Q: What sequences are we starting from?

A: The target is a universal stress protein from Betaproteobacteria, possibly one domain of it: MYKHLLLPTDGSALAGKAIVKGLALAKAFNARVTLVSVVPEFRMVADESFAVPMSAQLKGRYEKEAIARAAGMLRKLQQKAAKSGVKADIVAVTGDLPYRQIIATARSRKCDLVVMASHGRRGLTGLLLGSETVKVLTHSKTPVLVVR

The starting design is a 68-residue minibinder: MTEILRRPGYIAFRLPDGDILAMPVGDRNERTVAAMRRLAAEIERALAQSSPEELDEAIEELRRFARR

Predicted starting complex, target first:
Amino acid sequence: MYKHLLLPTDGSALAGKAIVKGLALAKAFNARVTLVSVVPEFRMVADESFAVPMSAQLKGRYEKEAIARAAGMLRKLQQKAAKSGVKADIVAVTGDLPYRQIIATARSRKCDLVVMASHGRRGLTGLLLGSETVKVLTHSKTPVLVVR
Amino acid sequence: MTEILRRPGYIAFRLPDGDILAMPVGDRNERTVAAMRRLAAEIERALAQSSPEELDEAIEELRRFARR
Repeated sequence: MYKHLLLPTDGSALAGKAIVKGLALAKAFNARVTLVSVVPEFRMVADESFAVPMSAQLKGRYEKEAIARAAGMLRKLQQKAAKSGVKADIVAVTGDLPYRQIIATARSRKCDLVVMASHGRRGLTGLLLGSETVKVLTHSKTPVLVVR
Repeated sequence: MTEILRRPGYIAFRLPDGDILAMPVGDRNERTVAAMRRLAAEIERALAQSSPEELDEAIEELRRFARR
């Protein structure tokens, strides 16, 4: 029996489908949930020489605001999960490579199933998985339910 | 539960609803495949037993909000 599901989301409608299915499974398994959002790191093009001291302040401010927005979205999902009897934790982190943060969160929270969306739609007759999903599968030991 | 797909590093089943259950494999051993088949069956059973209307309605409202 699965006890702790990891549900990544980028706020998209397709990620929303994965969240709905993941919460339904968590309810049926009587499992807890971790909701994770990976925010891209702020990067500036280094061709603006006057902006070097300001870019450190801009990075910090941008990342704080982006993390706060992601956390707010996750709290709304957490509240909806709670209304249905599902205990959910939230994690909003920065990272340039979402699959690394997904794997790290699954390990640190001892998640035993990842439920995530696939953004690839090519080859409906074949099993085309998005590159992030393949990276999660090939760099971790956690099963993945891919919602299409 | 329908189809087994074997790829380097993972094995995947296509579920009746079109979603894909995939499991990392280091070695191609039958215990991993058997565990995967059990997981797929548990997922199918869990979703069939779900009474999702309250949860789906709440989540669907959130999906609409997230799309905006």

Q: Where does the binder sit?

A: Its third strand pairs with the target's strand at V144 and V146. Its first helix lies against target L25 and F29, and its second against target V20, L23 and L77. All structures and outcomes here are computed predictions, not measurements. Each trial mutates the binder and is compared with the reference, the best design so far.

Q: What does L21F do in the third strand?

A: The predicted effect is negative. Leucine rests against target L145, whereas phenylalanine meets P143 instead. Although binder I43 gains contact with target Y2, the ring may fit this space less well.

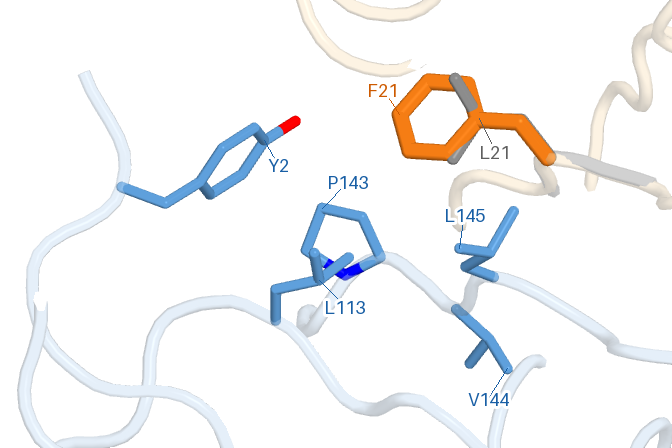
L21F near target Y2, P143 and L145, with the old side chain gray, the new one orange and target residues blue. Each close-up shows one of several predicted models, with close polar atoms joined by dashes; the text goes by what most predictions agree on, which may be fewer bonds.

Q: And L39A/R67Y, one in each helix?

A: The pair scores below the reference. Binder L39 lies against target Y2 and P143, while alanine only grazes Y2. Binder R67 has no consistent contact, and tyrosine merely brushes target A13. The lost hydrophobic packing is a plausible cause, though the mutations are not tested separately.

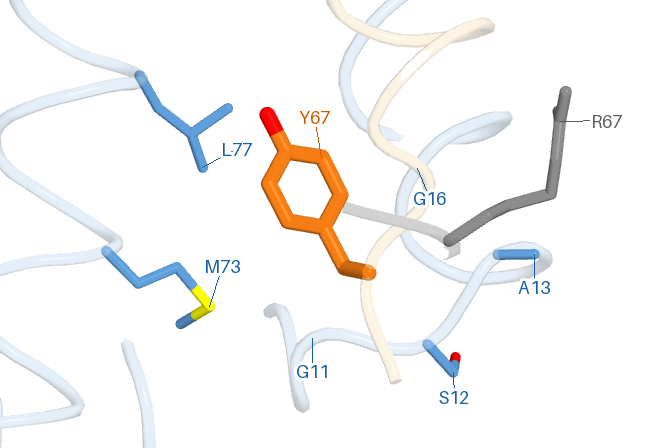
R67Y near target S12 and A13, with the old binder laid onto the new pose.

Q: How does L39V/E42R fare in the first helix?

A: It underperforms in silico. Valine no longer reaches target Y2 or P143, and arginine gives up glutamate's contact with target F29. The binder shifts, also losing contacts with target V20, K21 and L25, so the disturbance spreads beyond the mutated positions.

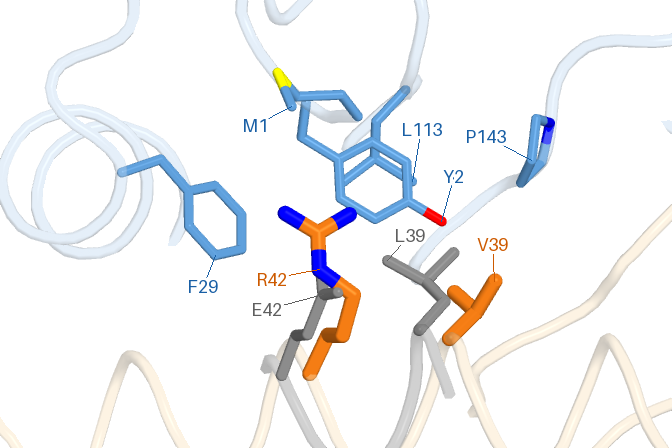
L39V/E42R near target Y2, F29 and P143.

Q: What about L21Y/L55Q?

A: This is a much poorer predicted binder. Tyrosine hydrogen-bonds to target Y2 and touches P143 but, like phenylalanine, leaves L145. In the second helix, glutamine trades leucine's contacts with target L23 and A24 for V20. A polar amide probably suits that greasy surface poorly, though either mutation could contribute.

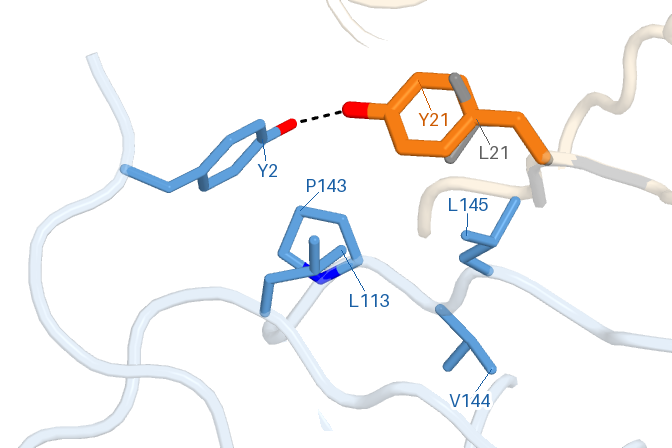
L21Y near target Y2, P143 and L145.

Q: What happens with L5K in the first strand?

A: It is less likely to bind, by the model. Lysine makes fuller contact with target L127 than leucine does, and binder L62 gains target K80, so the contacts do not explain the decline.

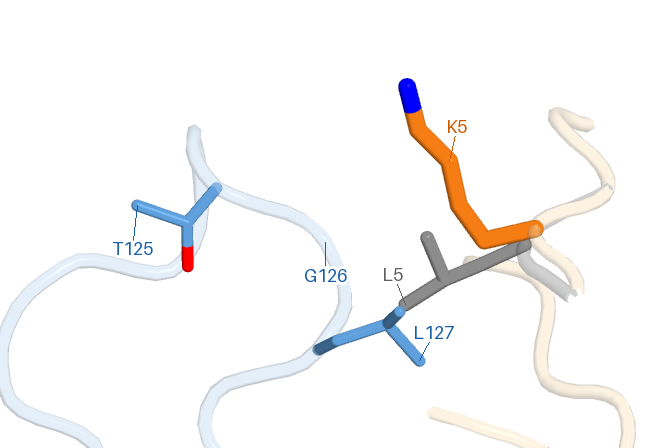
L5K near target T125, G126 and L127.

Q: And L5Q/R14M?

A: The predicted effect is negative. Glutamine loses leucine's light touch on target L127. Methionine, in the second strand, removes a positive charge near target R148 but makes no lasting contact. Binder Y10 and I20 also lose target L129, and P24 loses L137, which may outweigh any relief from repulsion.

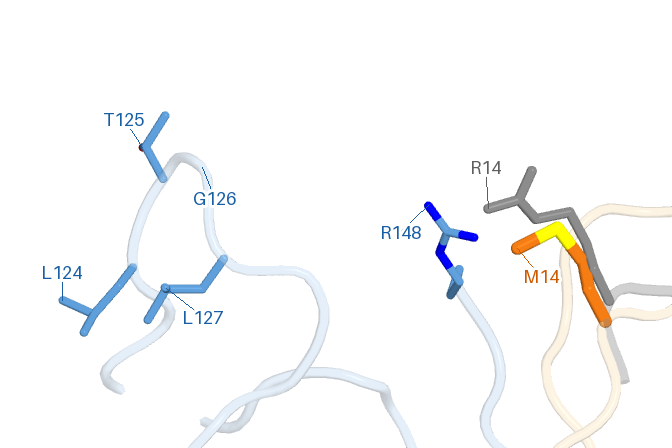
R14M near target L127 and R148.

Q: What comes of A12I/A46S?

A: The variant scores far below the reference, and the model cannot place it reliably. In the reference, binder A12 has no regular target contact, while A46 sits against target F29. Isoleucine might crowd the binder's fold, or serine might suit the aromatic neighbor poorly, but both ideas are conjecture.

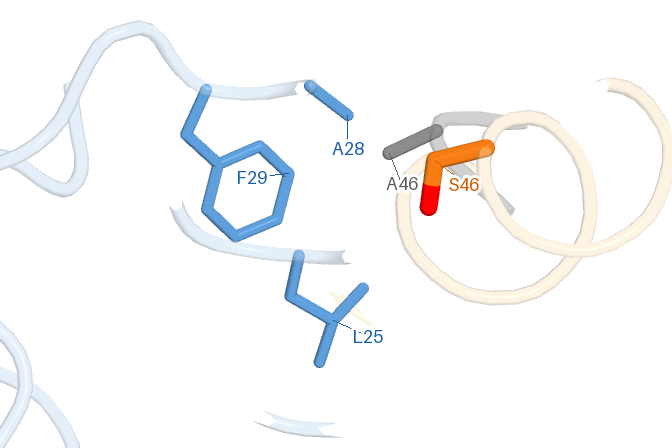
A46S with target L25, A28 and F29.

Q: What does I59W do in the second helix?

A: The prediction is essentially unchanged, and the reference stays. Isoleucine contacts target V20, and tryptophan extends this to A13, G16 and K17. Covering more surface here brings no evident benefit.

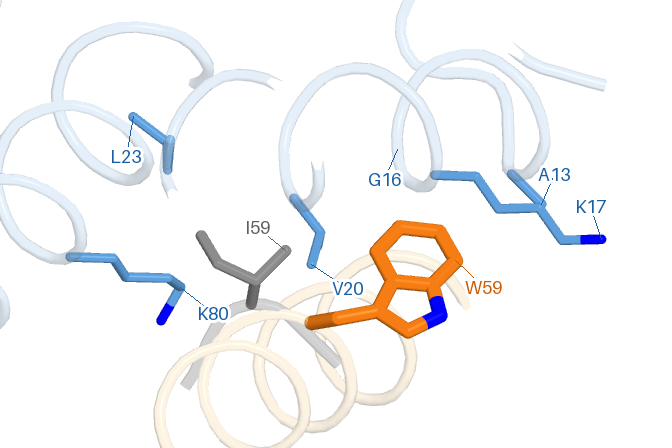
I59W near target A13, G16, K17 and V20.

Q: And A22V/L39V?

A: It is far less likely to bind, by the model, and its placement is uncertain. In the reference, binder A22 tucks against target L137 while its backbone hydrogen-bonds to V144. A branched side chain could crowd that pairing, but shortening binder L39 may matter too.

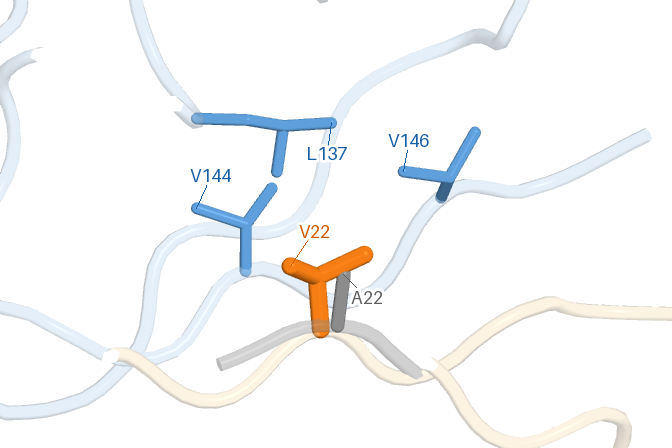
A22V with target L137, V144 and V146.

Q: How does L55F turn out?

A: It outperforms the reference in silico and replaces it. Phenylalanine keeps leucine's contacts with target L23 and A24 and adds V20, S84 and V86. Binder E54 also gains contact with target K27 and a hydrogen bond to S84. The ring seems to fill this largely hydrophobic patch more completely.

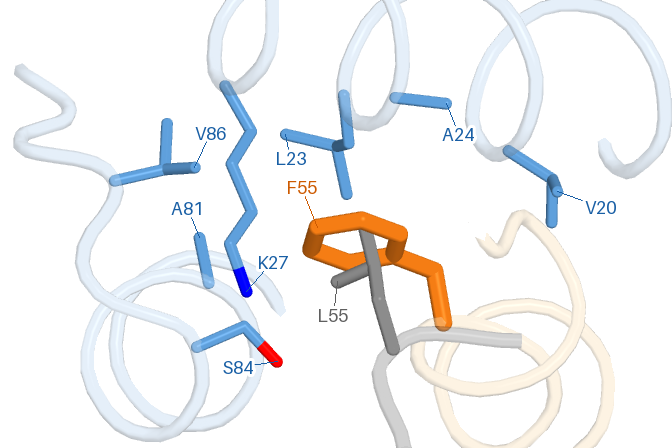
L55F near target V20, L23, A24, S84 and V86.

Q: With F55 in place, what about D19E/P24V in the third strand?

A: The predicted effect is strongly negative, with no dependable arrangement of the complex. In the reference, binder D19 forms a salt bridge with target K21 and a hydrogen bond to the R148 backbone, while P24 nestles against target S140, K141 and T142. Glutamate's extra length or the loss of proline's rigidity could upset the strand.

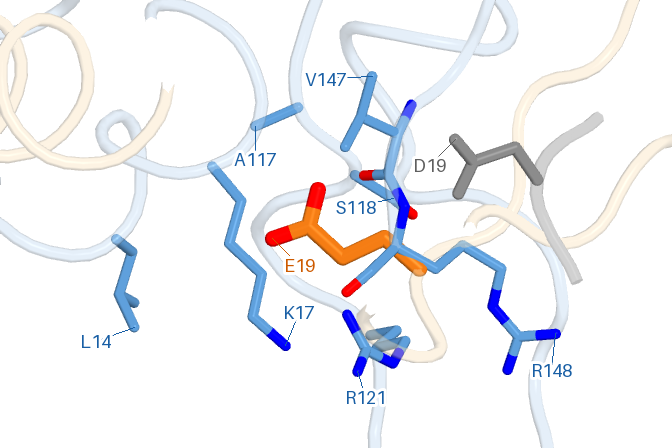
D19E near target V147 and R148, with the variant laid onto the earlier design's pose.

Q: And A46W in the first helix?

A: It is a poorer predicted binder. Tryptophan leaves target F29 for K21, A24, L25 and A28. Meanwhile binder L47 loses target K21 and L25, and L39 loses P143. The large ring appears to gain its contacts at its neighbors' expense.

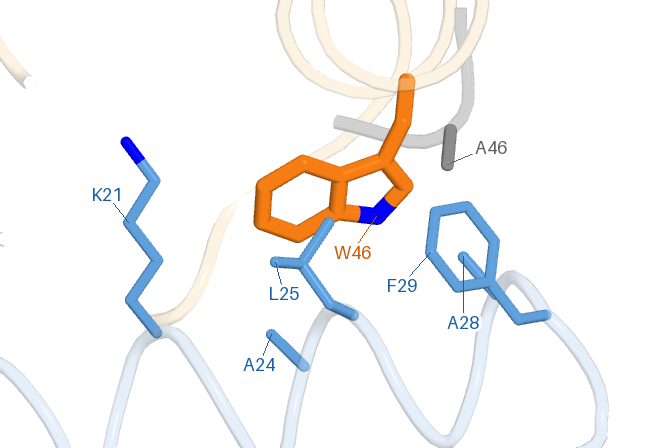
A46W near target K21, A24, L25, A28 and F29.

Q: What is the result of F13V/L62I?

A: The pair scores above the reference and is carried forward. In the second strand, valine brushes target L127, where phenylalanine has no stable contact. In the second helix, isoleucine keeps target G11, I19 and L77, gains G16, and drops A15 and M73. The fit may improve, but the contacts do not show which mutation helps.

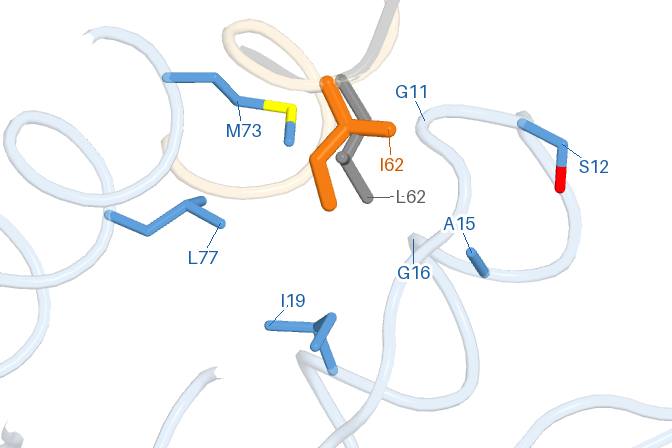
L62I near target G11, G16, I19 and L77.

Q: What about D19S/E42A?

A: It underperforms in silico. Serine loses the salt bridge to target K21 and the hydrogen bond to the R148 backbone, while alanine preserves the contact with target F29. That points toward the missing aspartate, although binder F55 also loses target V86, and I62 loses G11.

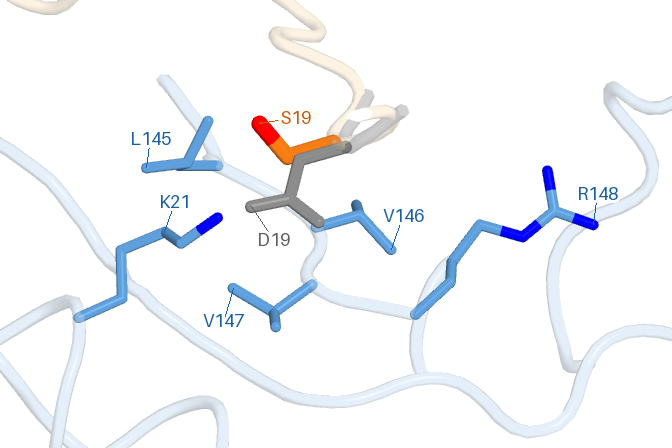
D19S near target K21, V147 and R148.

Q: And I43V in the first helix?

A: It scores level with the reference and is not kept. The shorter valine only skims target L25 and L145, which isoleucine contacts more fully, and grazes F29. Binder L21 gains target L145 and S50 gains A24, perhaps compensating.

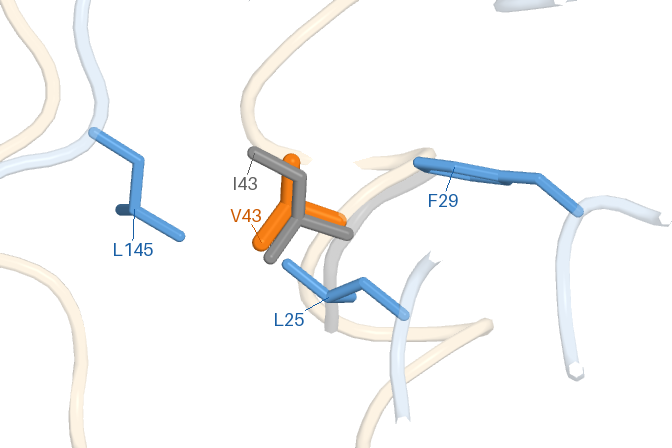
I43V near target L25, F29 and L145.

Q: How does L5H/F55V do?

A: The model makes it less likely to bind. Histidine keeps leucine's contact with target L127, but valine retains only a faint touch on V20 from phenylalanine's broad patch. Binder E54 also loses its salt bridge to target K27 and hydrogen bond to S84. This fits a preference for the ring at 55, though histidine may contribute.

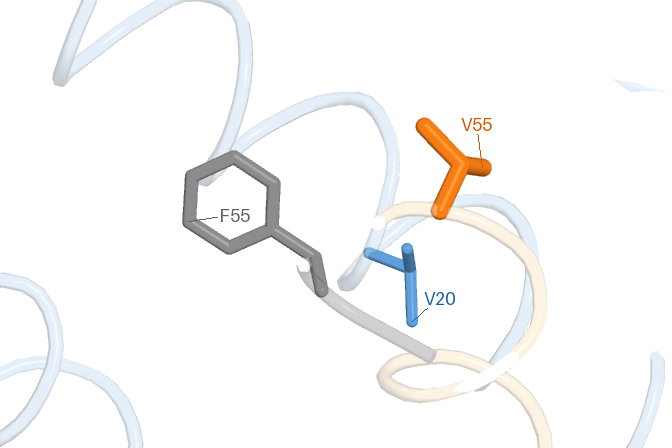
F55V near target V20, with the old binder laid onto the new pose.

Q: What does V25G/I59A do?

A: The predicted effect is positive, making this the new reference. Binder position 25, in a loop, has no persistent target contact before or after. Alanine only grazes target G16 and V20, yet binder A58 gains target K80 and E61 gains L77. A smaller residue may let the helix settle differently, or glycine may ease the loop; the trial cannot separate them.

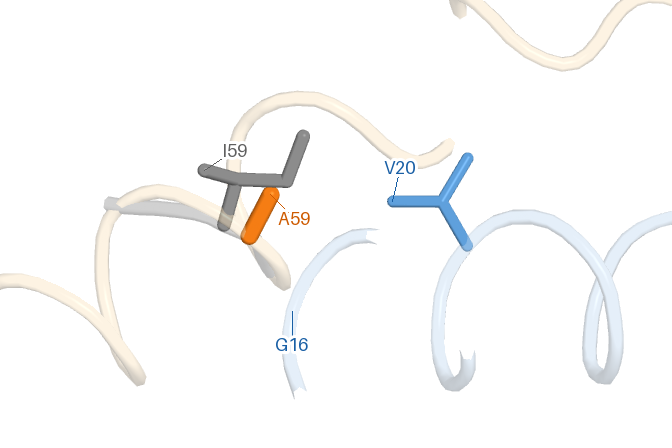
I59A near target G16 and V20.

Q: And M23R in the third strand?

A: It scores far below the reference. Methionine lies against target P143, whereas arginine makes only glancing contact with P143 and L137. Binder L5 also loses target L127, and Y10 and I20 lose L129. A charge in this nonpolar setting probably unsettles the sheet's packing.

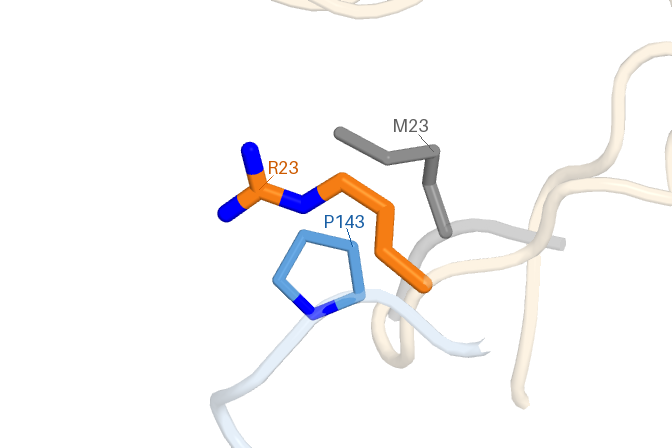
M23R near target P143.

Q: What about L39R?

A: It is a poorer predicted binder. Arginine loses target P143 and scarcely reaches Y2, although binder I43 picks up Y2. This single mutation supports what the alanine and valine variants suggest: leucine's size and hydrophobicity suit this spot.

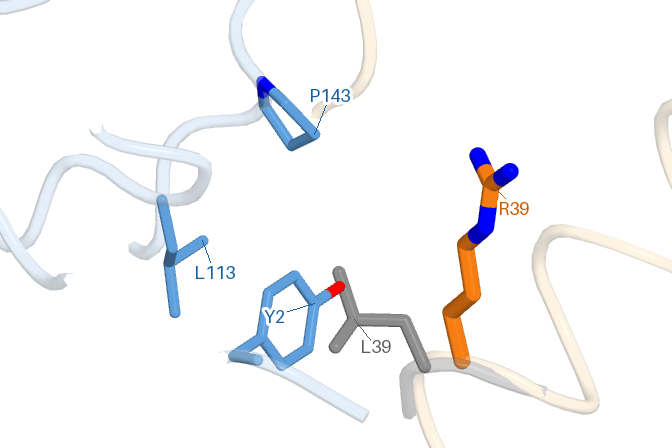
L39R near target Y2, L113 and P143.

Q: Which design is best overall?

A: The one carrying F13V/V25G/L55F/I59A/L62I, which is a far better predicted binder than the start and has a confidently modelled interface: MTEILRRPGYIAVRLPDGDILAMPGGDRNERTVAAMRRLAAEIERALAQSSPEEFDEAAEEIRRFARR

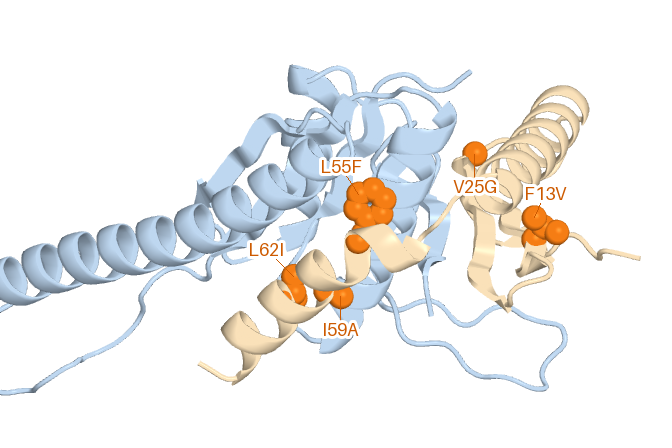
The whole final complex, with the target pale blue, the binder pale orange and side chains that differ from the start as orange spheres.

Q: So what does this target want from a binder?

A: The predictions favor a paired strand flanked by well-fitted hydrophobic side chains. Binder I20 and A22 make the backbone hydrogen bonds to target V146 and V144, with Y10 covering target L129, V134 and L137. Along that strand, they favor leucine at 21 and methionine at 23 and, judging from double mutants, aspartate at 19 facing target K21, alanine at 22 and proline at 24.

In the first helix, they favor leucine at 39 against target Y2 and P143, isoleucine or valine at 43, and a small alanine at 46 beside target F29. In the second, the clearest gain is phenylalanine at 55, spanning target V20, L23, A24 and V86. Position 59 accepts small or large side chains, and I62 lies against target I19 and L77. Binder E54, E57 and E61 form salt bridges with target K27, K80 and K76, though none is tested by mutation.

The predictions disfavor aromatic rings at binder position 21, tryptophan at 46, positive charges at 5, 23 or 39, and probably shorter side chains at 39 or 55. Added contacts alone are a poor guide, especially when they displace existing ones.